# Recognition of a MoaD/ThiS family protein by an antibody Fv

The site on this MoaD/ThiS family protein from Thermoprotei posed a problem of mixed chemistry. Hydrophobic side chains on its strands and a short helix lay among amides and charged groups, so a binder had to cover greasy surface without leaving polar atoms buried and unpaired.

Target sequence: MNNFIKIKVRYLGSLSIEITSEEEYTFDQEISLRDLLKKLLERHEKLERVISSKGDLKPGYMMFINEIDYQLIGLDYVFKESSEIVIMPISHGGDI

Starting antibody Fv: VH: QVQLQESGPGLVKPSETLSLTCSISGVSVSRYALSWIRQSPGKGLEWIGYITRSETTYYNPSLKSRLTISVDTSKNQFSLKITSVTAADTAVYYCASYYYVNNKLYVYWGQGTPVTVSS VL: EIVLTQSPATLSVSPGGRASLSCRASQSNVRSFSWYQQKPGQAPRLVIYGSSRLATDISPRFSGSRSGTDFNLTISRMQSGDFAVYFCQQLYSNVFTFGQGTKLEIK

A model of the two together, with the target as the first chain:
């Protein structure tokens, strides 16, 4: 029962103001990237312009899992260890 | 033990269509995203496009109007077509696949296949 | 569009020495950044991804870093197998871009 997966979600650019700058989720079992995105949408209704009801990213936004573009990873990826997710609008500059 | 192999004609006439395939062995294509990249002395490495695990395609904007990238899961193959080729399309063509597991990214490249566009 | 400018074009280093290669992005929004090594007659090979993460089977003598729009690859204690051409690569807005390469040769 102590094998929790922690996923930190950072929102950059306008999303940091509209949603929050960051948040953390803890799971006691495995979760897919698709299901994580659905949970973000459940928690933040303002994310409906960013995340589809099917758990995919809408056009105009980028997402990185441990600094890797999610498109190279795939939505059916199952998190096996604690990770960091960054979500940002395409027009946003870097976090520095 | 993932292995990629490009195949297709080495010589293509101007204005015709370049067609290449990339075969993957050792794993199913459905678990991988894949890029096509080409390399020439004049342009260095040039990304052509990629196809995601969900079969969504993204193309280099400078080539987009001439490109088709597709996957055939039953043959475990990816395909590239470039229409209306010119001498500028002469290059070594690579496929590269991406696999993320245990917080590590693996990138596998084929050995490359040279293509010459010549009249 | 994002341009990656590599410098120097050629770098001469003695065996056992230290190499420092630079790649500068034209925009600050680059977040997915990699380095590839290519030897003559071979396909490129991933060395660094995520700006600083070491690829599988790559010696920890390789190190990547980011400062703003500047991305650096450092190789310590150069070995014969490290002399190659190095390309930086980024992914932004579903478009990959490569730098023009830095040739790392024996001094």
């Amino acid at each position: 029962m102590n094998n929790f997966i922690k996923i930190k979600v950072r929102y950059l650019g306008s999303l940091s103001i509209e949603i929050t700058s960051e948040e953390e989720y803890t799971f006691d079992q495995e979760i897919s990237l698709r299901d994580l995105l659905k949970k973000l949408l459940e928690r933040h209704e303002k994310l409906e312009r960013v995340i589809s009801s099917k758990g995919d990213l809408k056009p105009g936004y980028m997402m990185f899992i441990n600094e890797i573009d999610y498109q190279l990873i795939g939505l059916d990826y199952v998190f096996k260890e604690s990770s960091e997710i960054v979500i940002m609008p395409i027009s946003h500059g870097g976090d520095i | 033990q993932v292995q990629l192999q490009e195949s297709g004609p080495g010589l293509v006439k101007p204005s015709e269509t370049l067609s290449l395939t990339c075969s993957i062995s050792g794993v199913s294509v459905s678990r991988y995203a894949l890029s096509w990249i080409r390399q020439s002395p004049g342009k260095g490495l040039e990304w052509i496009g990629y196809i995601t695990r969900s079969e969504t395609t993204y193309y280099n904007p400078s080539l987009k109007s001439r490109l088709t990238i597709s996957v055939d899961t039953s043959k475990n193959q990816f395909s590239l077509k470039i229409t209306s080729v010119t001498a500028a399309d002469t290059a070594v063509y690579y496929c590269a696949s991406y696999y993320y597991v245990n917080n590590k990214l693996y990138v596998y490249w084929g050995q490359g296949t040279p293509v010459t566009v010549s009249s | 569009e994002i341009v990656l400018t590599q410098s120097p074009a050629t770098l001469s280093v003695s065996p056992g020495g230290r190499a420092s290669l630079s790649c500068r992005a034209s925009q600050s929004n680059v977040r997915s950044f990699s380095w590839y090594q290519q030897k003559p007659g071979q396909a490129p090979r991933l060395v660094i991804y995520g700006s600083s993460r070491l690829a599988t089977d790559i010696s920890p003598r390789f190190s990547g870093s980011r400062s703003g729009t500047d991305f650096n690859l450092t190789i310590s204690r150069m070995q014969s197998g490290d002399f190659a051409v190095y390309f930086c690569q980024q992914l932004y807005s579903n478009v990959f871009t490569f730098g023009q390469g830095t040739k790392l040769e024996i001094k």

On the target, Met62 and Phe64 lay on a strand, Asn66 to Asp69 formed a loop with two acidic side chains, and Gln71, Leu72 and Ile73 sat in the helix. Numbering is sequential along each chain and follows no antibody scheme. Nothing was measured: the structures were predicted, and the outcomes came from a computational model's assessment of them. Each trial altered the template, meaning the best design up to that point.

Trial 1. Heavy-chain Y58D/light-chain Y92R ranked far worse than the starting template. Heavy-chain Tyr58 had rested against target Gln71 and hydrogen-bonded to it, while light-chain Tyr92 had covered target Met62. Charged groups were probably poor substitutes for these rings, but the variant could not be placed reliably, and neither swap could be blamed alone.

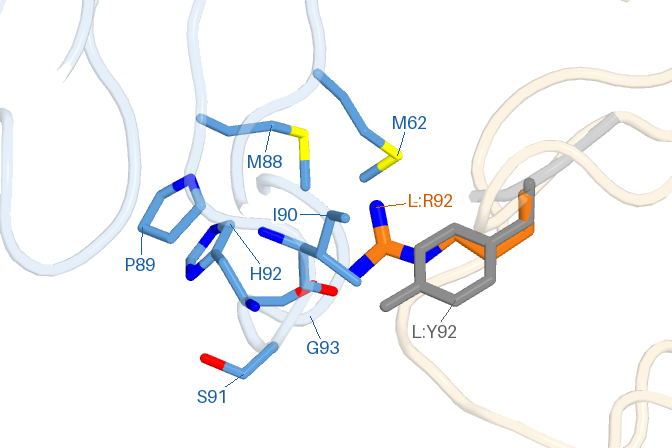
Light-chain Y92R is laid onto the earlier pose near target Met62, Met88 and Ile90, with the old side chain gray, the new one orange and target residues blue. In every panel, a dashed line is a polar contact in that particular model; the description keeps to bonds found in a majority of the models.

Trial 2. Light-chain R31D came out far behind in the prediction. The arginine, in CDR-L1, had sat near the like charge of target Arg10, but it had also lain against target Phe64. No dependable pose emerged with aspartate. Packing by the long side chain may have mattered more than relief of the repulsion.

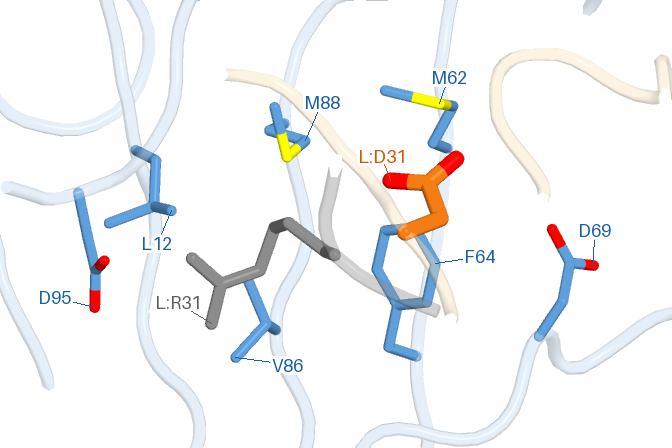
Light-chain R31D is laid onto the earlier pose near target Phe64, Val86 and Met88.

Trial 3. Heavy-chain Y100W left the ranking essentially unchanged and was not kept. Both rings, in CDR-H3, touched target Ile68, Ile73 and Tyr77. Tryptophan gave up the hydrogen bond to target Asn66, and some packing on target Gln71 and Leu72 lapsed elsewhere. The larger ring seemed tolerated but offered no net advantage.

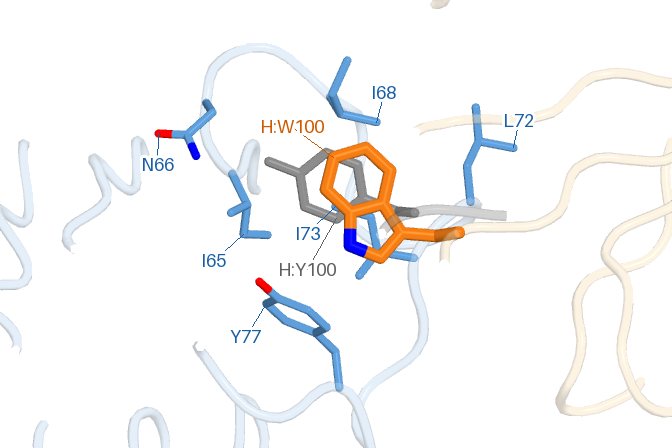
Heavy-chain Y100W is shown with target Asn66, Ile68, Ile73 and Tyr77.

Trial 4. For heavy-chain Y98K, the predicted effect was strongly negative. This CDR-H3 tyrosine had been among the side chains surrounding target Leu72. The lysine variant yielded no trustworthy pose, plausibly because a flexible, charged chain made a poor neighbour for leucine.

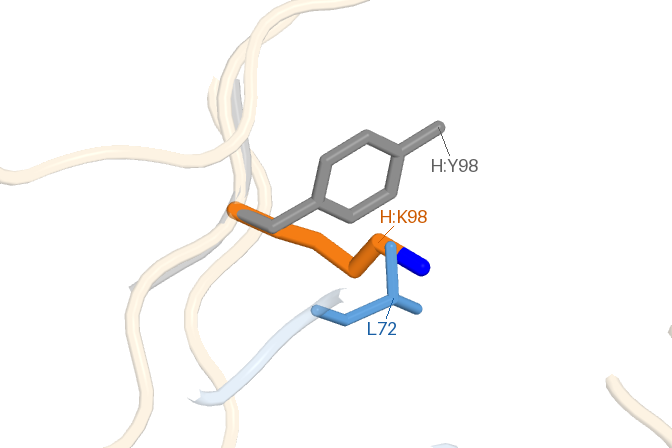
Heavy-chain Y98K is laid onto the earlier pose beside target Leu72.

Trial 5. Heavy-chain Y32H ranked better and became the template. Neither tyrosine nor histidine at this CDR-H1 position kept a steady contact with the target, so the contacts did not explain the gain.

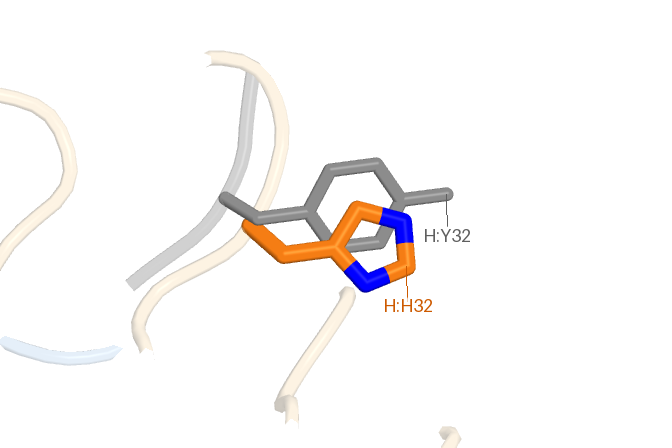
Heavy-chain Y32H is shown with no target residue near enough to draw.

Trial 6. Heavy-chain Y100S/light-chain N29D came out ahead in the prediction, and both swaps were carried forward. Of the tyrosine's contacts, serine retained only target Ile73, and the CDR-L1 swap removed a hydrogen bond to target Ser91. Elsewhere, heavy-chain Arg53 reached target Gly74 and bonded to the backbone of target Leu72, while light-chain Ser32 met target Asp69. Hydrogen bonds to target Gln71 disappeared, as did the contact of heavy-chain Ala33 with target Leu72. Removing the ring may have let the loops settle differently, although the swaps were not tested separately.

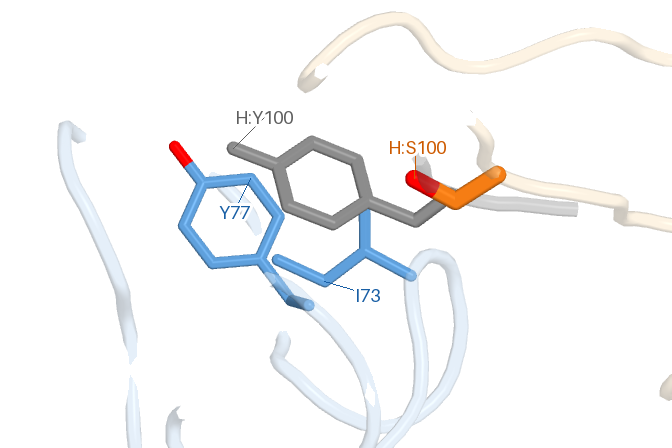
Heavy-chain Y100S is shown near target Ile73 and Tyr77, with the old binder laid onto the new pose.

Trial 7. Heavy-chain Y99V had a positive predicted effect and entered the template. The tyrosine had only grazed target Leu72, and valine made no lasting contact. Neighbouring heavy-chain Ser100, however, gained a hydrogen bond to the backbone of target Ile73, suggesting an indirect benefit through the shape of CDR-H3.

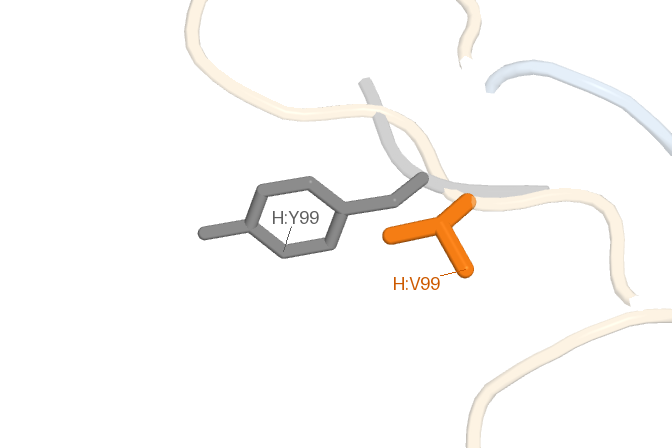
Heavy-chain Y99V is shown with no target residue within drawing range.

Trial 8. With light-chain S32G, the design ranked far worse. This CDR-L1 serine had nestled against target Phe64, Ile68 and Asp69, hydrogen-bonding to the backbone of the last. Glycine instead made a main-chain hydrogen bond with target Glu67. New polar contacts elsewhere with target Glu67 and Gln71 apparently could not replace the serine's close fit.

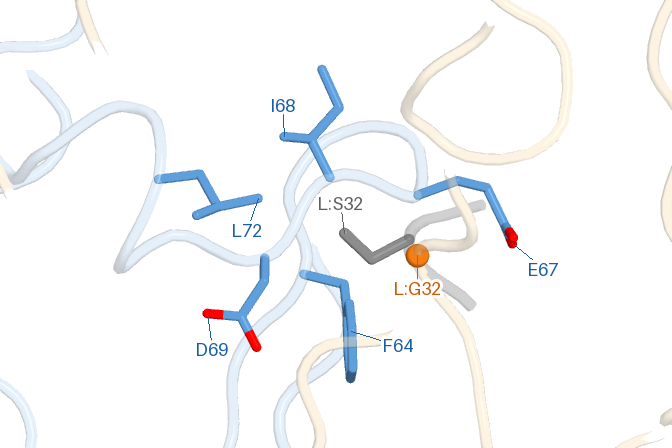
Light-chain S32G is shown with target Phe64, Glu67, Ile68 and Asp69.

Trial 9. Heavy-chain T52I fell far behind in the prediction. Both side chains, in CDR-H2, leaned on target Gln71. Despite new contacts elsewhere, the heavy chain lost its packing on target Gly74 and its hydrogen bonds to the backbone of target Ile73 and Val78. The bulkier isoleucine may have displaced nearby loops.

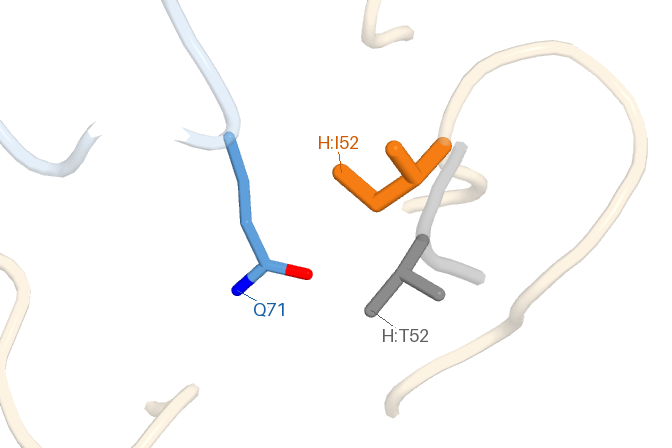
Heavy-chain T52I is shown beside target Gln71.

Trial 10. The predicted effect of light-chain F96Y was negative. In CDR-L3, phenylalanine had pressed against target Leu72, whereas tyrosine hydrogen-bonded to target Asp69. Light-chain Leu91 also left target Leu72, and light-chain Ser32 lost packing on target Ile68 and Asp69. The added hydroxyl seemed to cost more in fit than its bond returned.

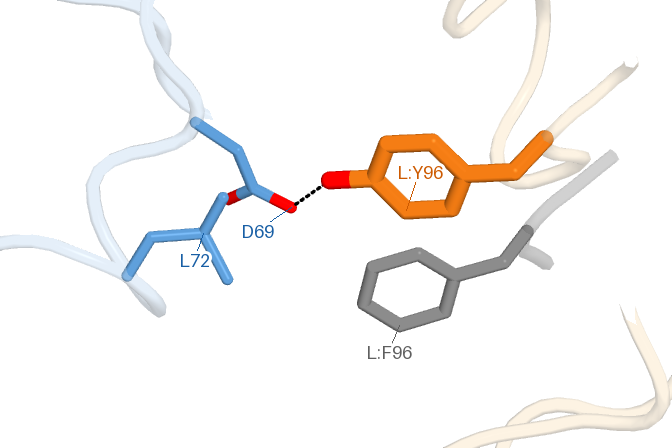
Light-chain F96Y is shown with target Asp69 and Leu72.

Trial 11. Light-chain N94G ranked far worse. The CDR-L3 asparagine had merely brushed target Gln71 and Ile90, and glycine still brushed the former, so direct contacts explained little. Heavy-chain Tyr50 gained a bond to the backbone of target Gln71, but the packing on target Gly74 and the bond to target Ile73 vanished. Glycine's flexibility may have unsettled the wider interface.

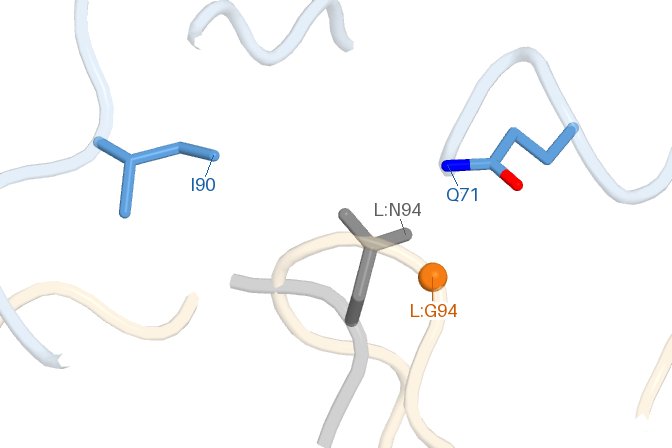
Light-chain N94G is shown with target Gln71 and Ile90.

Trial 12. Light-chain Y49G had a strongly negative predicted effect. Although a framework residue, the tyrosine had lain against target Ile68. Glycine offered no lasting contact and the binder took a different pose, suggesting that the ring had helped to seat the target.

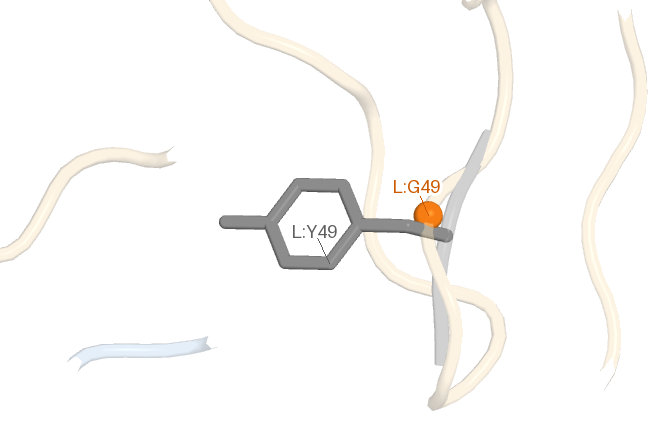
Light-chain Y49G is shown with the old binder laid onto the new pose and no target residue near enough to draw.

Trial 13. Heavy-chain S100I came out far behind in the prediction. Isoleucine touched target Ile68, Ile73 and Tyr77, as tyrosine and tryptophan had, but lacked serine's bond to the backbone of target Ile73, and the pose changed. A small polar group appeared to suit this template better than broader hydrophobic contact.

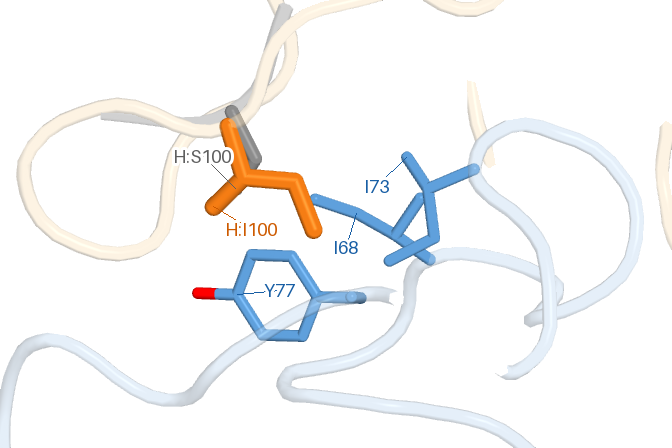
Heavy-chain S100I is shown near target Ile68, Ile73 and Tyr77, with the old binder laid onto the new pose.

Trial 14. Light-chain L91F ranked worse. The ring kept this CDR-L3 leucine's contacts with target Asp69 and Leu72 and extended to target Gln71. Meanwhile, heavy-chain Thr52 and Arg53 parted from target Gln71 and Gly74 respectively, perhaps because the added bulk held the helix away from CDR-H2.

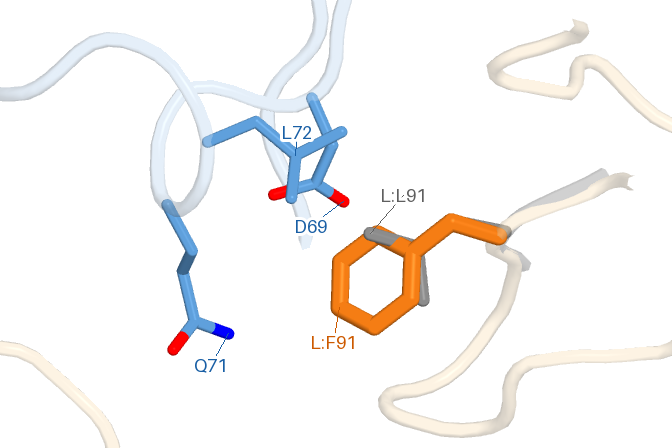
Light-chain L91F is shown with target Asp69, Gln71 and Leu72.

Trial 15. For heavy-chain N103V, the predicted effect was sharply negative. The CDR-H3 asparagine had rested on target Tyr77 and hydrogen-bonded to the backbone of target Val78. A valine side chain could not make that bond, a plausible cause, though no reliable pose was available to support it.

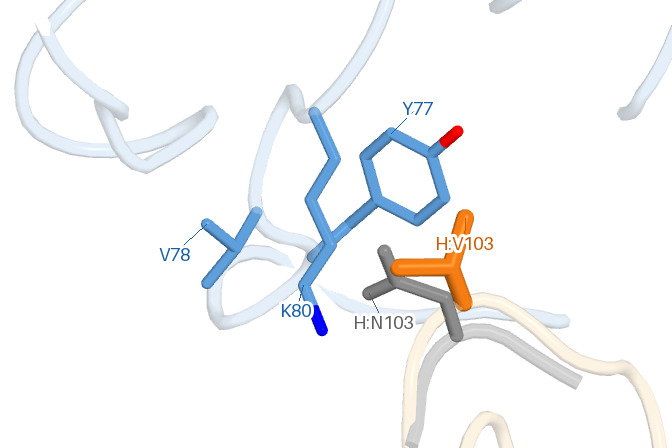
Heavy-chain N103V is laid onto the earlier pose near target Tyr77, Val78 and Lys80.

Trial 16. Heavy-chain N103I ranked far worse. Isoleucine contacted target Ile65, Ile73 and Tyr77, and the light chain gained packing on target Asn66 and Met88. Yet the bonds to the backbone of target Val78 and Ile73 were lost, along with some packing on target Ile68 and Gly74. As with valine, hydrophobic surface seemed unable to stand in for the amide.

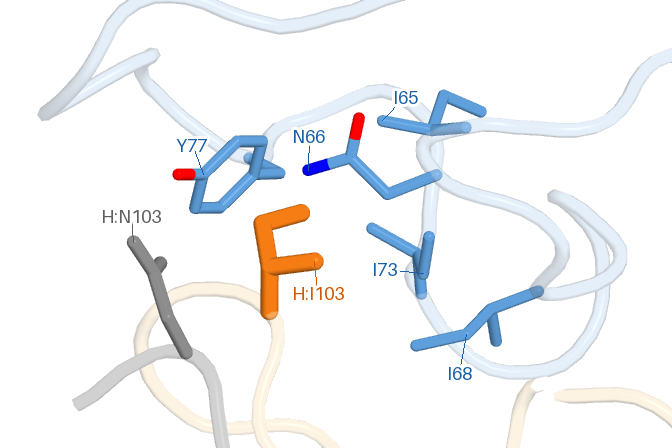
Heavy-chain N103I is shown near target Ile65, Ile73 and Tyr77, with the old binder laid onto the new pose.

The best design was the template from trial 7, carrying heavy-chain Y32H/Y99V/Y100S and light-chain N29D. It ranked far better than the start, and its interface was predicted with confidence.

Final antibody Fv: VH: QVQLQESGPGLVKPSETLSLTCSISGVSVSRHALSWIRQSPGKGLEWIGYITRSETTYYNPSLKSRLTISVDTSKNQFSLKITSVTAADTAVYYCASYVSVNNKLYVYWGQGTPVTVSS VL: EIVLTQSPATLSVSPGGRASLSCRASQSDVRSFSWYQQKPGQAPRLVIYGSSRLATDISPRFSGSRSGTDFNLTISRMQSGDFAVYFCQQLYSNVFTFGQGTKLEIK

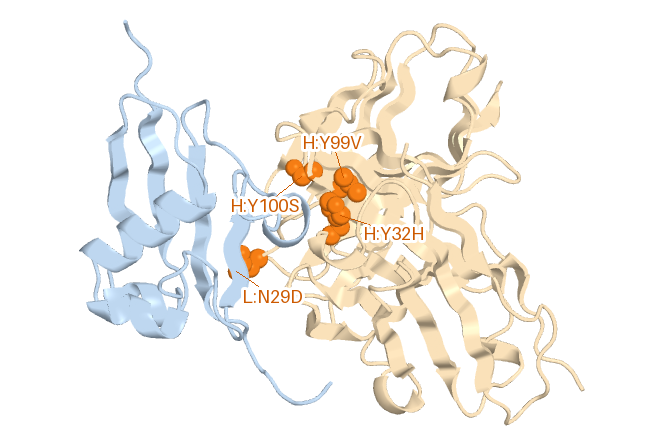
The final complex is shown with the target pale blue, the binder pale orange and the side chains that differ from the start as orange spheres.

The predictions favored a hydrophobic enclosure for target Leu72, built from heavy-chain Tyr98 and Leu105 and light-chain Leu91 and Phe96. Beside it, they favored keeping the ring of light-chain Tyr49 on target Ile68 and the long side chain of light-chain Arg31 on target Phe64. Light-chain Tyr92 covered target Met62 and Phe64, though it was never tested alone.

Around this core, the predictions favored compact polar side chains bonded to the target's backbone: light-chain Ser32 to Asp69, heavy-chain Ser100 to Ile73 and heavy-chain Asn103 to Val78. They disfavored aliphatic replacements at those heavy-chain positions, charges in place of contacting rings, and glycine at light-chain positions 32, 49 and 94. Larger side chains at heavy-chain 52 or light-chain 91 and 96 also came out behind, even when they brought new contacts.